The target was the BRCT domain of DNA ligase from Treponema denticola, numbered from the first residue shown: EEGAVLKGLSFCFTGELNTMKRAQAEALVKEKGGTVKSSVVKGLSYLVTNTPDSGSSKNKKAQELGTAIITEEAFLNLIGKV
The binder was an antibody Fv, its heavy (H:) and light (L:) chains each numbered sequentially; the starting design was: VH: QVQLVQSGAEVKKPGSSVKVSCKASGGSVRRYQISWVRQAPGQGLEWMGWILLILGVTNYAQKFQGRVIITADESSNTAYMELNSLKSEDTAVYYCAKTALERRGGGGPLDVGAMDIWGQGTMVTVSS VL: DIVLTQTPLSLPVSLGDQASISCRSSQSLLNSQGDNRLHWYLQKPGQSPKLLIYKASNRASGVPDRFSGSGSGTDFTLKISRVEAEDLGVYFCSQNLKVDQITFGAGTKLELK

The two are predicted to dock like this:
């Protein structure tokens, strides 16, 4: 539960987070058994962003690949924190 | 209503440490971002750092990195700030404060805002 | 670091005057989500600071409508339409653009002539 809740899941972050630095969120993913990617690639589980409507390259790539785009709150819910 | 009540005034010698407590009521310290801000006599405000216990995240101002430790204990609903290697210039009133959280768009999640609830302050005097 | 410069540092007034306090930031405080991350606090003598305005222009709960905030980017203003005795004290602007860097202006003391 606590140690591996993100096992098998991969995450990419773009833009600012409201509750922590991106590096801290990435560390949290790894702590919970997930993996972090620096770009949106095929097979990426989630792109995390608080600006899902922006024209950023990562948002566009996620739309192209059908990657799920979730907010910071949804990410925190996924790890059972909120 | 949320309230933050801090521990009492302290007199300390240079080189020692102080640990100030900040007990929350009317809500859970686990779910707040608690900042520590100090104010030297007749001076302005200086942010020291914050803790967000539910996420296990702390951040410190660069000036205090290595000297300050901010913690929280869910069972006692209390946050703490410990400042080590005290000097006379550390004489100040130390405040804890919780960050206002604001949902974007009425249904969205947390947006870390300004400090909306402050403790009463704790005077720490460092003198030989 | 983001520096906030407040002017004036001391603002003598008579009760009933309009007061205006400026806060200028060394870099834009407008974030990618469209928020100006600039806040105003009042510290009355002998008290803890109290939040007046958050995100440049939003009054905190219980703050009278004679207080208003405006501005965007680097230049921000707090106005008091008619100063009352309870408004006396030191006003601070503060920014939290980045989660690991919170800074304050030096303060503006609103005091009677």
């Amino acid at each position: 539960e606590e140690g591996a809740v993100l096992k098998g899941l991969s995450f990419c972050f773009t833009g600012e987070l409201n509750t922590m630095k991106r590096a801290q969120a990435e560390a949290l993913v790894k702590e919970k058994g997930g993996t972090v990617k620096s770009s949106v690639v095929k097979g990426l589980s989630y792109l995390v962003t608080n600006t899902p409507d922006s024209g950023s390259s990562k948002n566009k790539k996620a739309q192209e690949l059908g990657t799920a785009i979730i907010t910071e709150e949804a990410f925190l819910n996924l790890i059972g924190k909120v | 209503q949320v309230q933050l009540v801090q521990s009492g005034a302290e007199v300390k010698k240079p080189g020692s440490s102080v640990k100030v407590s900040c007990k929350a009521s009317g809500g859970s310290v686990r779910r707040y971002q608690i900042s520590w801000v100090r104010q030297a006599p007749g001076q302005g405000l200086e942010w020291m750092g914050w803790i967000l216990l539910i996420l296990g995240v702390t951040n410190y101002a660069q000036k205090f990195q290595g000297r300050v430790i901010i913690t929280a204990d869910e069972s006692s609903n209390t946050a703490y700030m410990e400042l080590n290697s005290l000097k006379s210039e550390d004489t100040a009133v130390y405040y804890c404060a919780k960050t206002a959280l604001e949902r974007r768009g009425g249904g969205g999640p947390l947006d870390v805002g300004a400090m909306d609830i402050w403790g009463q302050g704790t005077m720490v005097t460092v003198s030989s | 670091d983001i520096v906030l410069t407040q002017t004036p540092l001391s603002l003598p007034v008579s009760l009933g005057d309009q007061a205006s306090i400026s806060c200028r930031s060394s870099q834009s405080l407008l974030n990618s989500q469209g928020d100006n991350r600039l806040h105003w606090y009042l510290q009355k003598p002998g008290q803890s600071p109290k939040l007046l305005i958050y995100k440049a222009s939003n009054r905190a709960s219980g703050v009278p409508d004679r207080f208003s905030g405006s501005g965007s980017g680097t230049d921000f203003t707090l106005k008091i339409s008619r100063v009352e005795a309870e408004d006396l004290g030191v006003y601070f602007c503060s920014q939290n653009l980045k989660v690991d860097q919170i800074t304050f202006g030096a303060g503006t003391k609103l005091e009677l002539k």
Every structure and binding outcome below was computed by a model, not measured in an experiment, and should be read only as a prediction.

The first variant carried two replacements, H:R103L in CDR-H3 and L:V99L in CDR-L3. In the starting design, H:Arg103 formed a salt bridge with the target's Glu73, while L:Val99 packed against the target's Met20 and Lys21. Predicted binding was far weaker, and the starting design remained the running best. The model found no reliable placement for either leucine. Leucine has no charge to offer Glu73, which may explain part of the loss.

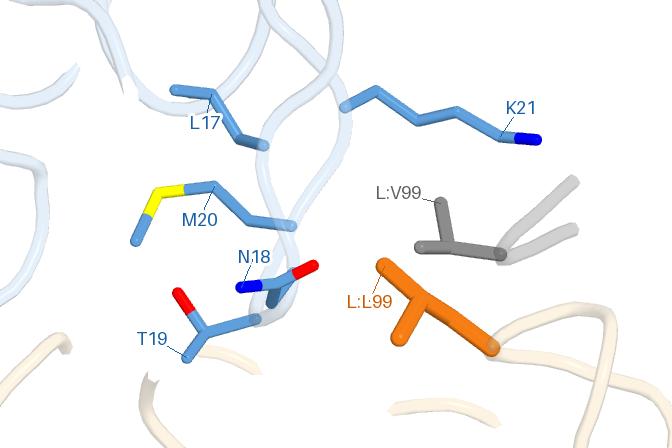
Close-up of L:V99L, with the old side chain in gray, the new one in orange and the target's Leu17, Asn18, Thr19, Met20 and Lys21 in blue. These views use one predicted model apiece and draw its polar contacts as dashes; the description keeps to bonds found in a majority of the models.

The next variant combined H:W50F in CDR-H2, H:D111G in CDR-H3 and L:D100S in CDR-L3. H:Trp50 and H:Asp111 had only light contact with the target's Thr19 and Asn18, respectively, whereas L:Asp100 packed on the target's Lys21 and formed a salt bridge with it. This variant scored far below the starting design in predicted binding and was not carried forward. Its new contacts could not be placed with confidence. Serine is uncharged, so the lost pairing with Lys21 is a plausible contributor.

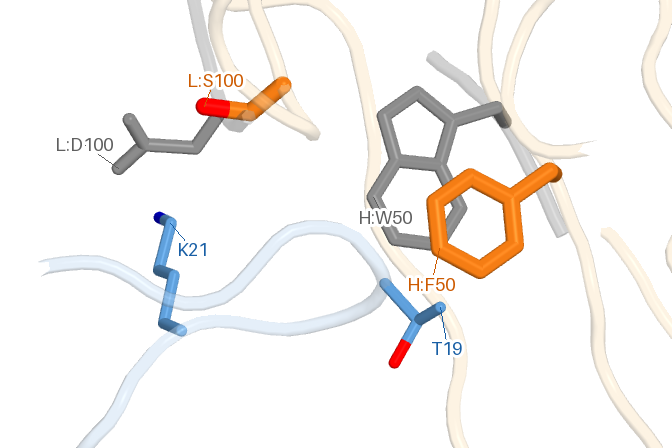
Close-up of L:D100S and H:W50F with the target's Thr19 and Lys21.

Three replacements followed on the same starting design: H:V57T in CDR-H2, H:R103G in CDR-H3 and L:S32M in CDR-L1. H:Val57 had packed on the target's Met20, H:Arg103 had held its salt bridge with Glu73, and L:Ser32 had lightly touched the target's Thr51. Predicted affinity decreased, and the running best was unchanged. The new side chains had no dependable modelled positions. Glycine, like leucine before it, cannot pair with Glu73, though the effect of H:R103G was not isolated.

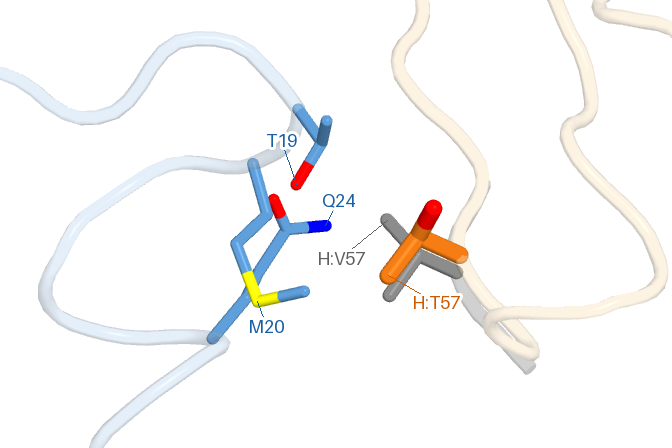
Close-up of H:V57T with the target's Thr19, Met20 and Gln24.

Another variant of the starting design brought together H:P109I and H:D111I in CDR-H3 and L:V99G in CDR-L3. H:Pro109 grazed the target's Glu73, H:Asp111 grazed Asn18, and L:Val99 packed on Met20 and Lys21. By the model, the variant was much less likely to bind, and it was set aside. No trustworthy new contacts were available. Glycine has no side chain with which to replace valine's packing, a possible part of the cause.

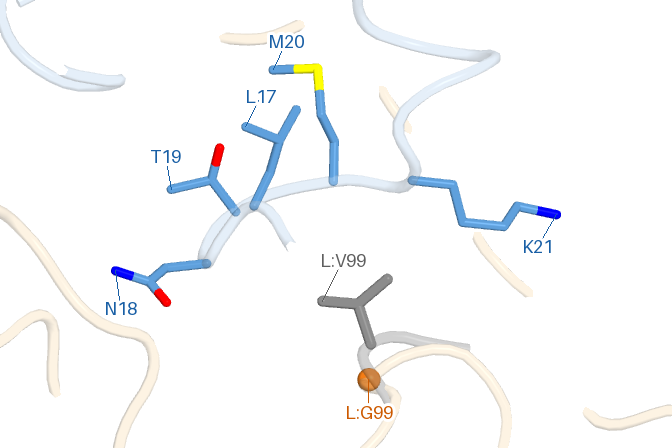
Close-up of L:V99G, the variant laid onto the earlier design's pose, with the target's Leu17, Asn18, Thr19, Met20 and Lys21.

H:P109I then appeared with L:Q33N in CDR-L1. L:Gln33 had hydrogen-bonded to the target's Asn18 and packed on its Asn50; H:Pro109 had made only slight contact with Glu73. Predicted binding was about level with the starting design, which stayed the running best. H:Ile109 now packed on Asn50 and made a backbone hydrogen bond to Glu73, while L:Asn33 hydrogen-bonded to the backbone of Asn50 but no longer to Asn18. These gains and losses may have roughly balanced.

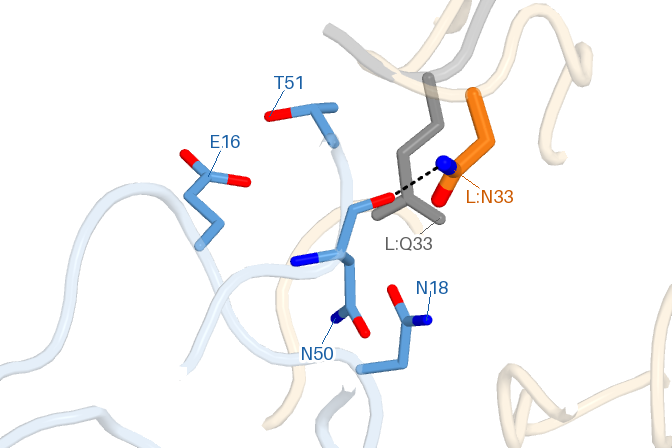
Close-up of L:Q33N with the target's Glu16, Asn18, Asn50 and Thr51.

H:P109I was next paired with H:E102Q, also in CDR-H3. H:Glu102 had no steady contact with the target, and H:Pro109 still only brushed Glu73. The modelled interface improved, and this variant became the running best. H:Gln102 also lacked steady contact, H:Ile109 packed on Asn50, and H:Leu55 in CDR-H2 newly packed on Thr19. Since H:Ile109 had packed on Asn50 in the preceding, level variant too, the contacts do not settle what brought the gain.

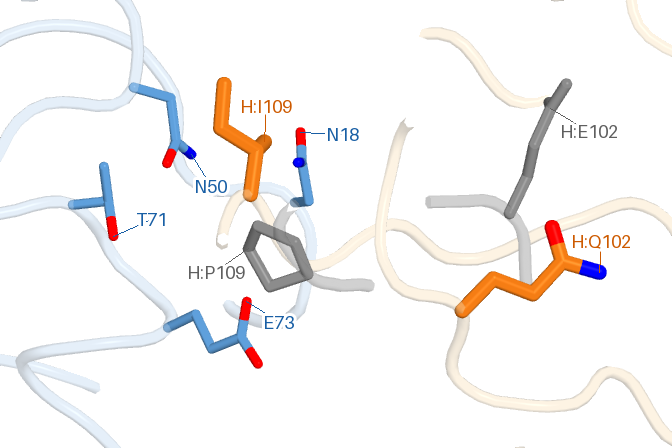
Close-up of H:P109I and H:E102Q with the target's Asn18, Asn50, Thr71 and Glu73.

From this new reference, three CDR-H3 replacements were made together: H:L101P, H:I109P and H:L110N. H:Leu101 lightly touched the target's Thr19, H:Ile109 packed on Asn50, and H:Leu110 made a backbone hydrogen bond to Asn18 while packing on Thr19 and Glu73. The variant was less likely to bind, by the model, and the running best stood. The pose shifted: H:Pro109 packed on Leu76, H:Asn110 kept only slight contacts with Thr19 and Leu76, and H:Leu55 lost Thr19, Met20 and Leu76 in exchange for Ile79. Polar asparagine is probably a poorer packing partner than leucine.

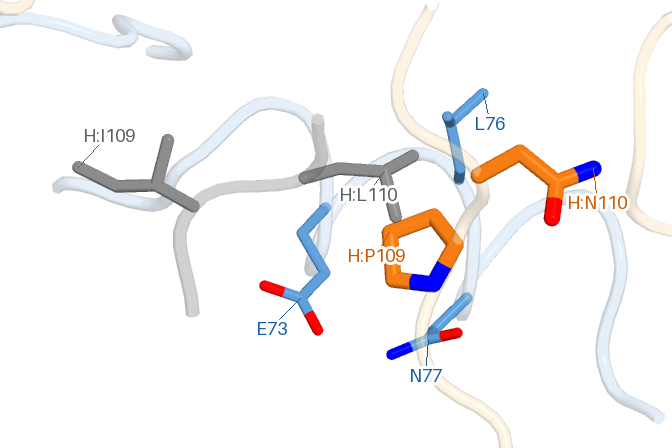
Close-up of H:L110N and H:I109P, the old binder laid onto the new pose, with the target's Glu73, Leu76 and Asn77.

The following variant joined H:G108S in CDR-H3 to L:S32I in CDR-L1. H:Gly108 made a backbone hydrogen bond to the target's Thr71, and L:Ser32 lay in light contact with Glu16 and Thr51. Predicted affinity decreased by a large margin, leaving the running best in place. Neither new residue could be positioned reliably. Isoleucine is a nonpolar neighbor for charged Glu16, which may have hurt, but the contribution of H:G108S remains unknown.

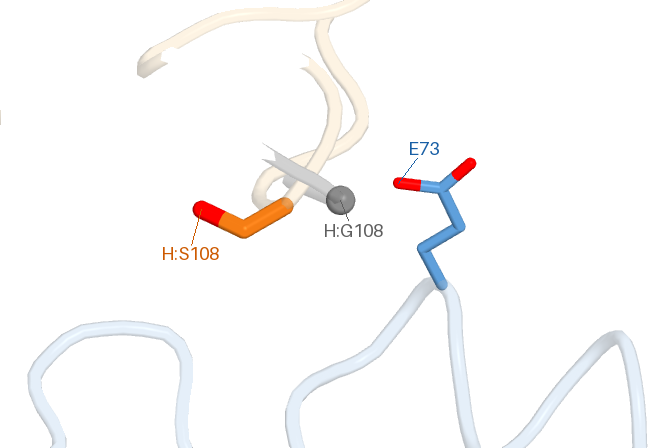
Close-up of H:G108S with the target's Glu73.

H:I54R and H:V57I in CDR-H2 were then combined with L:L97R in CDR-L3. H:Ile54 packed on the target's Lys81 and made a backbone hydrogen bond to it, H:Val57 packed on Met20, and L:Leu97 had no steady contact. Predicted binding was stronger, and the variant became the running best. L:Arg97 formed a salt bridge with Glu16; H:Ile57 packed on Met20 and Gln24; H:Arg54 barely reached Lys81. Elsewhere, H:Arg30 engaged Val82 and H:Arg31 formed a salt bridge with Glu73, while H:Leu55 lost its contacts with Thr19, Met20 and Leu76. The added pairings of opposite charge probably helped.

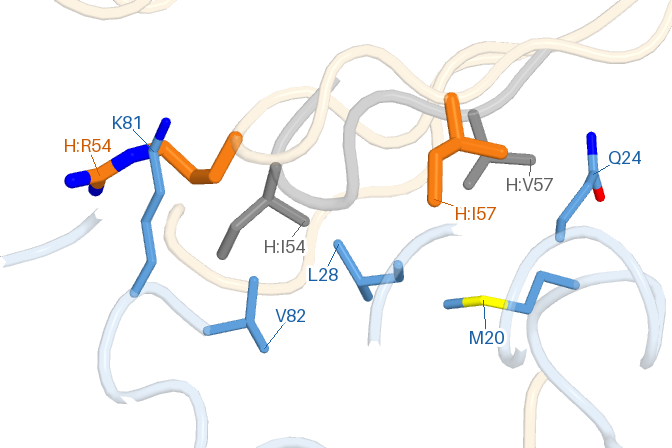
Close-up of H:V57I and H:I54R with the target's Met20, Gln24, Leu28, Lys81 and Val82.

On that design, H:G107R, H:D111T and H:V112I were introduced in CDR-H3. H:Gly107 had no steady contact, H:Asp111 touched the target's Asn18 lightly, and H:Val112 packed on Asn18 and Thr19. The modelled interface deteriorated, so nothing was carried forward. H:Arg107 and H:Thr111 made only faint contacts, with Asn77 and Thr19, and H:Ile112 made none that held. H:Leu55 gained packing on Leu28 and Ile79, but H:Arg30 lost Val82 and H:Arg31 lost its salt bridge with Glu73, a loss that fits the result.

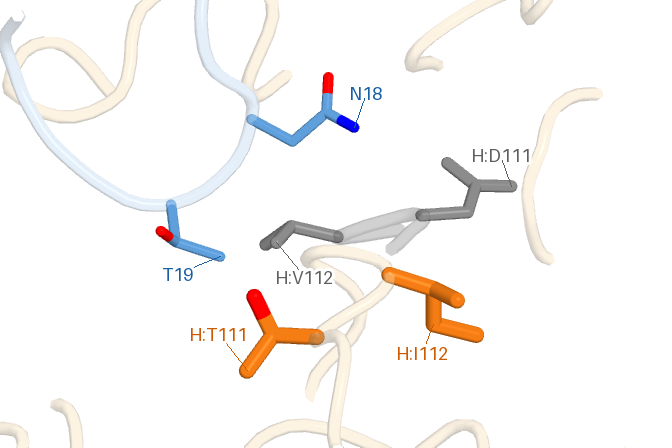
Close-up of H:V112I and H:D111T with the target's Asn18 and Thr19.

H:R30L in CDR-H1, H:D111Y in CDR-H3 and L:D100E in CDR-L3 came next. H:Arg30 packed on the target's Val82 and hydrogen-bonded to its backbone, H:Asp111 grazed Asn18, and L:Asp100 both packed on and paired with Lys21. This variant scored below the running best, which was retained. H:Leu30 had no steady contact, H:Tyr111 packed on Thr19, and L:Glu100 barely met Lys21. H:Arg31 also lost its contacts with Glu73, Asn77 and Val82. Leucine's side chain cannot hydrogen-bond as arginine's did, a likely part of the decline.

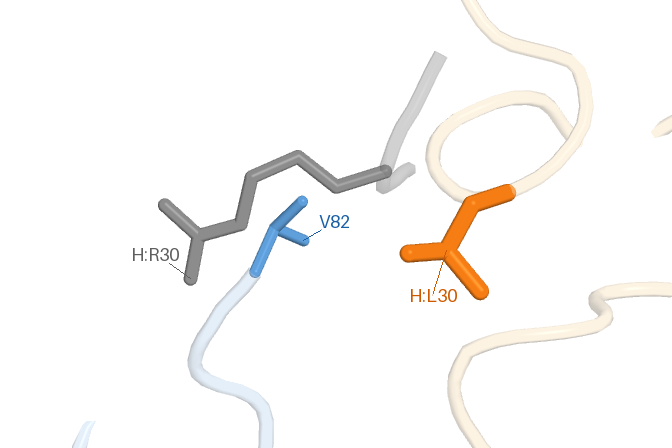
Close-up of H:R30L, the old binder laid onto the new pose, with the target's Val82.

Another variant contained H:N59W in CDR-H2, L:S32D in CDR-L1 and L:D100I in CDR-L3. H:Asn59 hydrogen-bonded to the target's Lys21 and Gln24; L:Ser32 hydrogen-bonded to Glu16 through both backbone and side chain; L:Asp100 packed on and paired with Lys21. Predicted binding was far weaker, and the running best was kept. The model gave no reliable new contacts. Isoleucine cannot pair with Lys21, one possible cause among three untested separately.

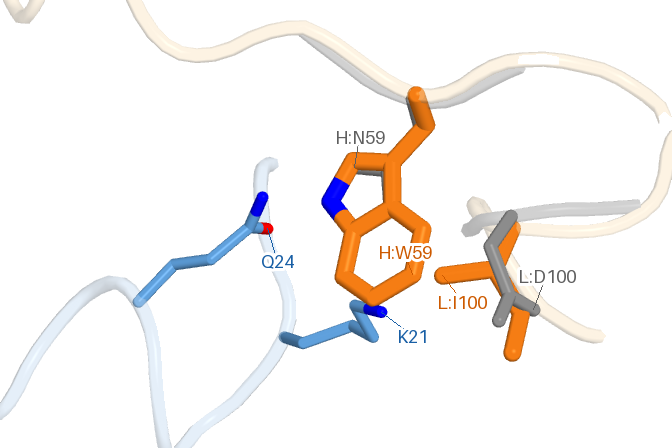
Close-up of H:N59W and L:D100I, the variant laid onto the earlier design's pose, with the target's Lys21 and Gln24.

H:V112I returned, this time with H:R104G, also in CDR-H3. H:Val112 packed on the target's Asn18 and Thr19, whereas H:Arg104 had no steady contact. Predicted affinity was essentially unchanged, and the existing running best was kept. H:Ile112 preserved both packing contacts, and H:Gly104 contributed none. Valine and isoleucine are similar nonpolar side chains, consistent with the small effect.

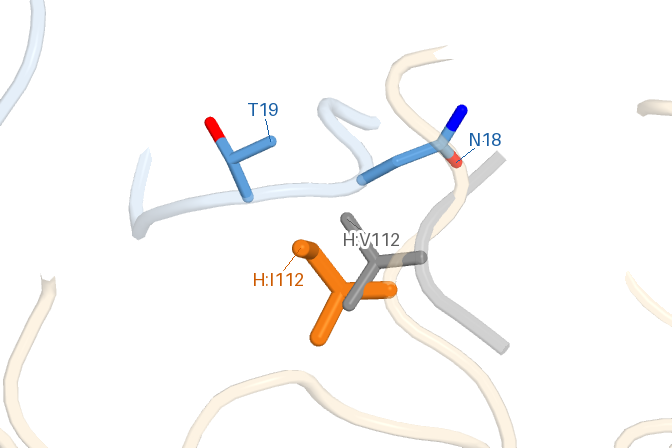
Close-up of H:V112I with the target's Asn18 and Thr19.

Three polar positions changed together in the next variant: H:R30W in CDR-H1, H:N59E in CDR-H2 and L:S32Y in CDR-L1. H:Arg30 engaged the target's Val82, H:Asn59 hydrogen-bonded to Lys21 and Gln24, and L:Ser32 hydrogen-bonded to Glu16. The model rated binding about equal to the running best, which did not change. H:Trp30 still packed on Val82, H:Glu59 gained a salt bridge with Lys21 while keeping Gln24, and L:Tyr32 packed on Glu16, Asn18, Asn50 and Thr51, with hydrogen bonds to both asparagines. H:Arg31, however, lost its contacts with Asn77 and Val82, which may have offset these gains.

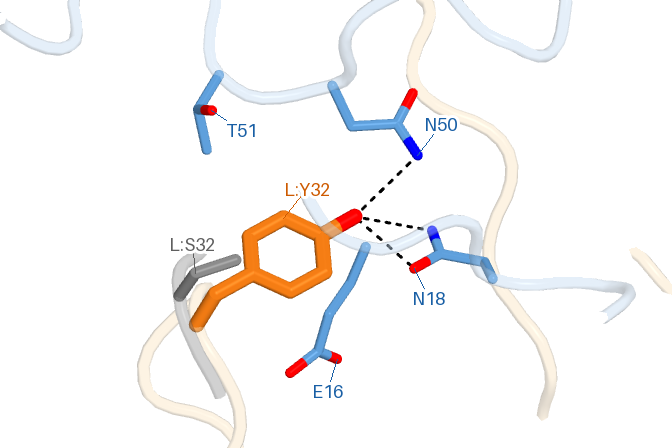
Close-up of L:S32Y with the target's Glu16, Asn18, Asn50 and Thr51.

H:R31E in CDR-H1 was tried with L:D100Y in CDR-L3. H:Arg31 formed a salt bridge with the target's Glu73, hydrogen-bonded to Asn77 and the backbone of Val82, and packed on Glu73 and Val82; L:Asp100 packed on and paired with Lys21. By the model, binding was much less likely, and the running best held. H:Glu31 made no steady contact, L:Tyr100 packed on Lys21 without a salt bridge, and H:Arg30 lost Val82. Glutamate carries the same charge as Glu73, so repulsion probably contributed.

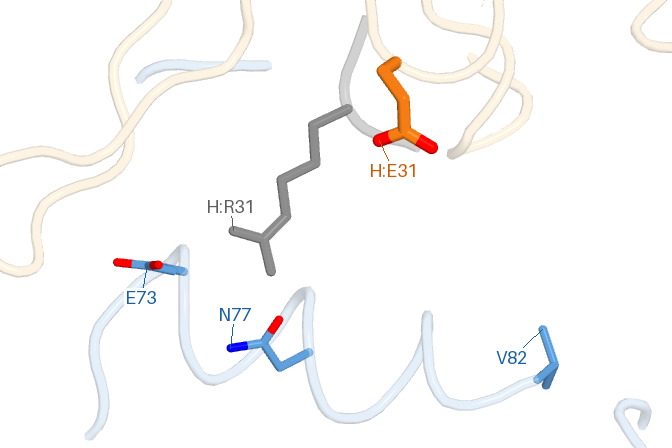
Close-up of H:R31E with the target's Glu73, Asn77 and Val82.

H:G107D and H:V112S in CDR-H3 were combined with L:D100E in CDR-L3. H:Gly107 had no steady contact, H:Val112 packed on the target's Asn18 and Thr19, and L:Asp100 packed on and paired with Lys21. Predicted affinity increased, and this variant became the running best. Yet H:Asp107 and H:Ser112 made no steady contact, and L:Glu100 packed on Lys21 without a modelled salt bridge. H:Leu55 gained packing on Leu28, but the contacts as a whole do not clearly explain the improvement.

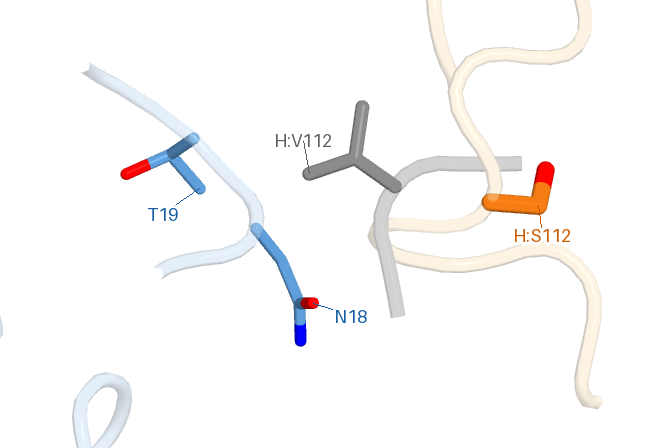
Close-up of H:V112S with the target's Asn18 and Thr19.

That last variant was the best design overall, with predicted binding far stronger than the starting design's, although its modelled interface was only moderately confident. Its sequence was: VH: QVQLVQSGAEVKKPGSSVKVSCKASGGSVRRYQISWVRQAPGQGLEWMGWILLRLGITNYAQKFQGRVIITADESSNTAYMELNSLKSEDTAVYYCAKTALQRRGGDGILDSGAMDIWGQGTMVTVSS VL: DIVLTQTPLSLPVSLGDQASISCRSSQSLLNSQGDNRLHWYLQKPGQSPKLLIYKASNRASGVPDRFSGSGSGTDFTLKISRVEAEDLGVYFCSQNRKVEQITFGAGTKLELK

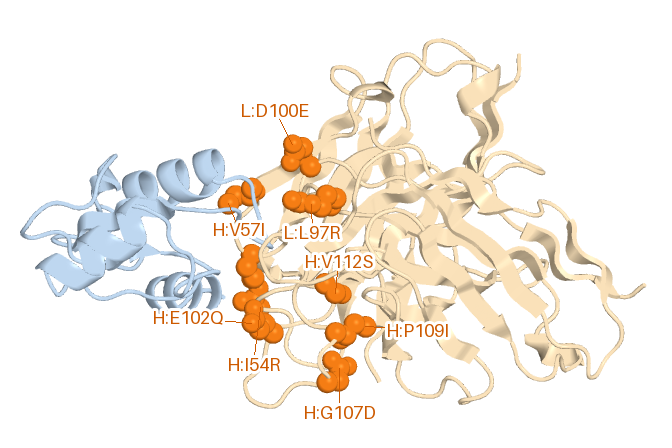
The whole final complex, with the target in pale blue, the binder in pale orange and the side chains that differ from the start as orange spheres.

For this target, the predictions favored a binder that matched charge around a mixed surface. In CDR-H1, H:Arg31 suited Glu73 and Asn77, and an acid there should be avoided. H:Arg30 served Val82; tryptophan was tolerated in company, but leucine appeared only in a weaker variant. L:Arg97 suited Glu16.

Facing Lys21, L:100 favored an acid: serine, isoleucine and tyrosine all appeared in far weaker variants, while glutamate appeared in one weaker and one stronger. L:Val99 was best left as a mid-sized nonpolar residue, since leucine and glycine both accompanied large losses.

In CDR-H2, nonpolar side chains suited H:55, beside Leu28 and Val82, and H:57, beside Met20, where isoleucine accompanied a gain and threonine a loss. H:59 favored a polar partner for Gln24, with asparagine or glutamate preferred over tryptophan.

Near Asn18 and Asn50, L:Gln33 and H:Asp111 were worth keeping; asparagine at L:33 was tolerated, but every replacement of H:Asp111 came in a weaker variant. L:32 accepted serine or tyrosine, whereas methionine, isoleucine and aspartate accompanied losses. H:112 was more permissive, with valine, isoleucine and serine all found in competitive designs. Most replacements were tested in groups, so these preferences remain tentative.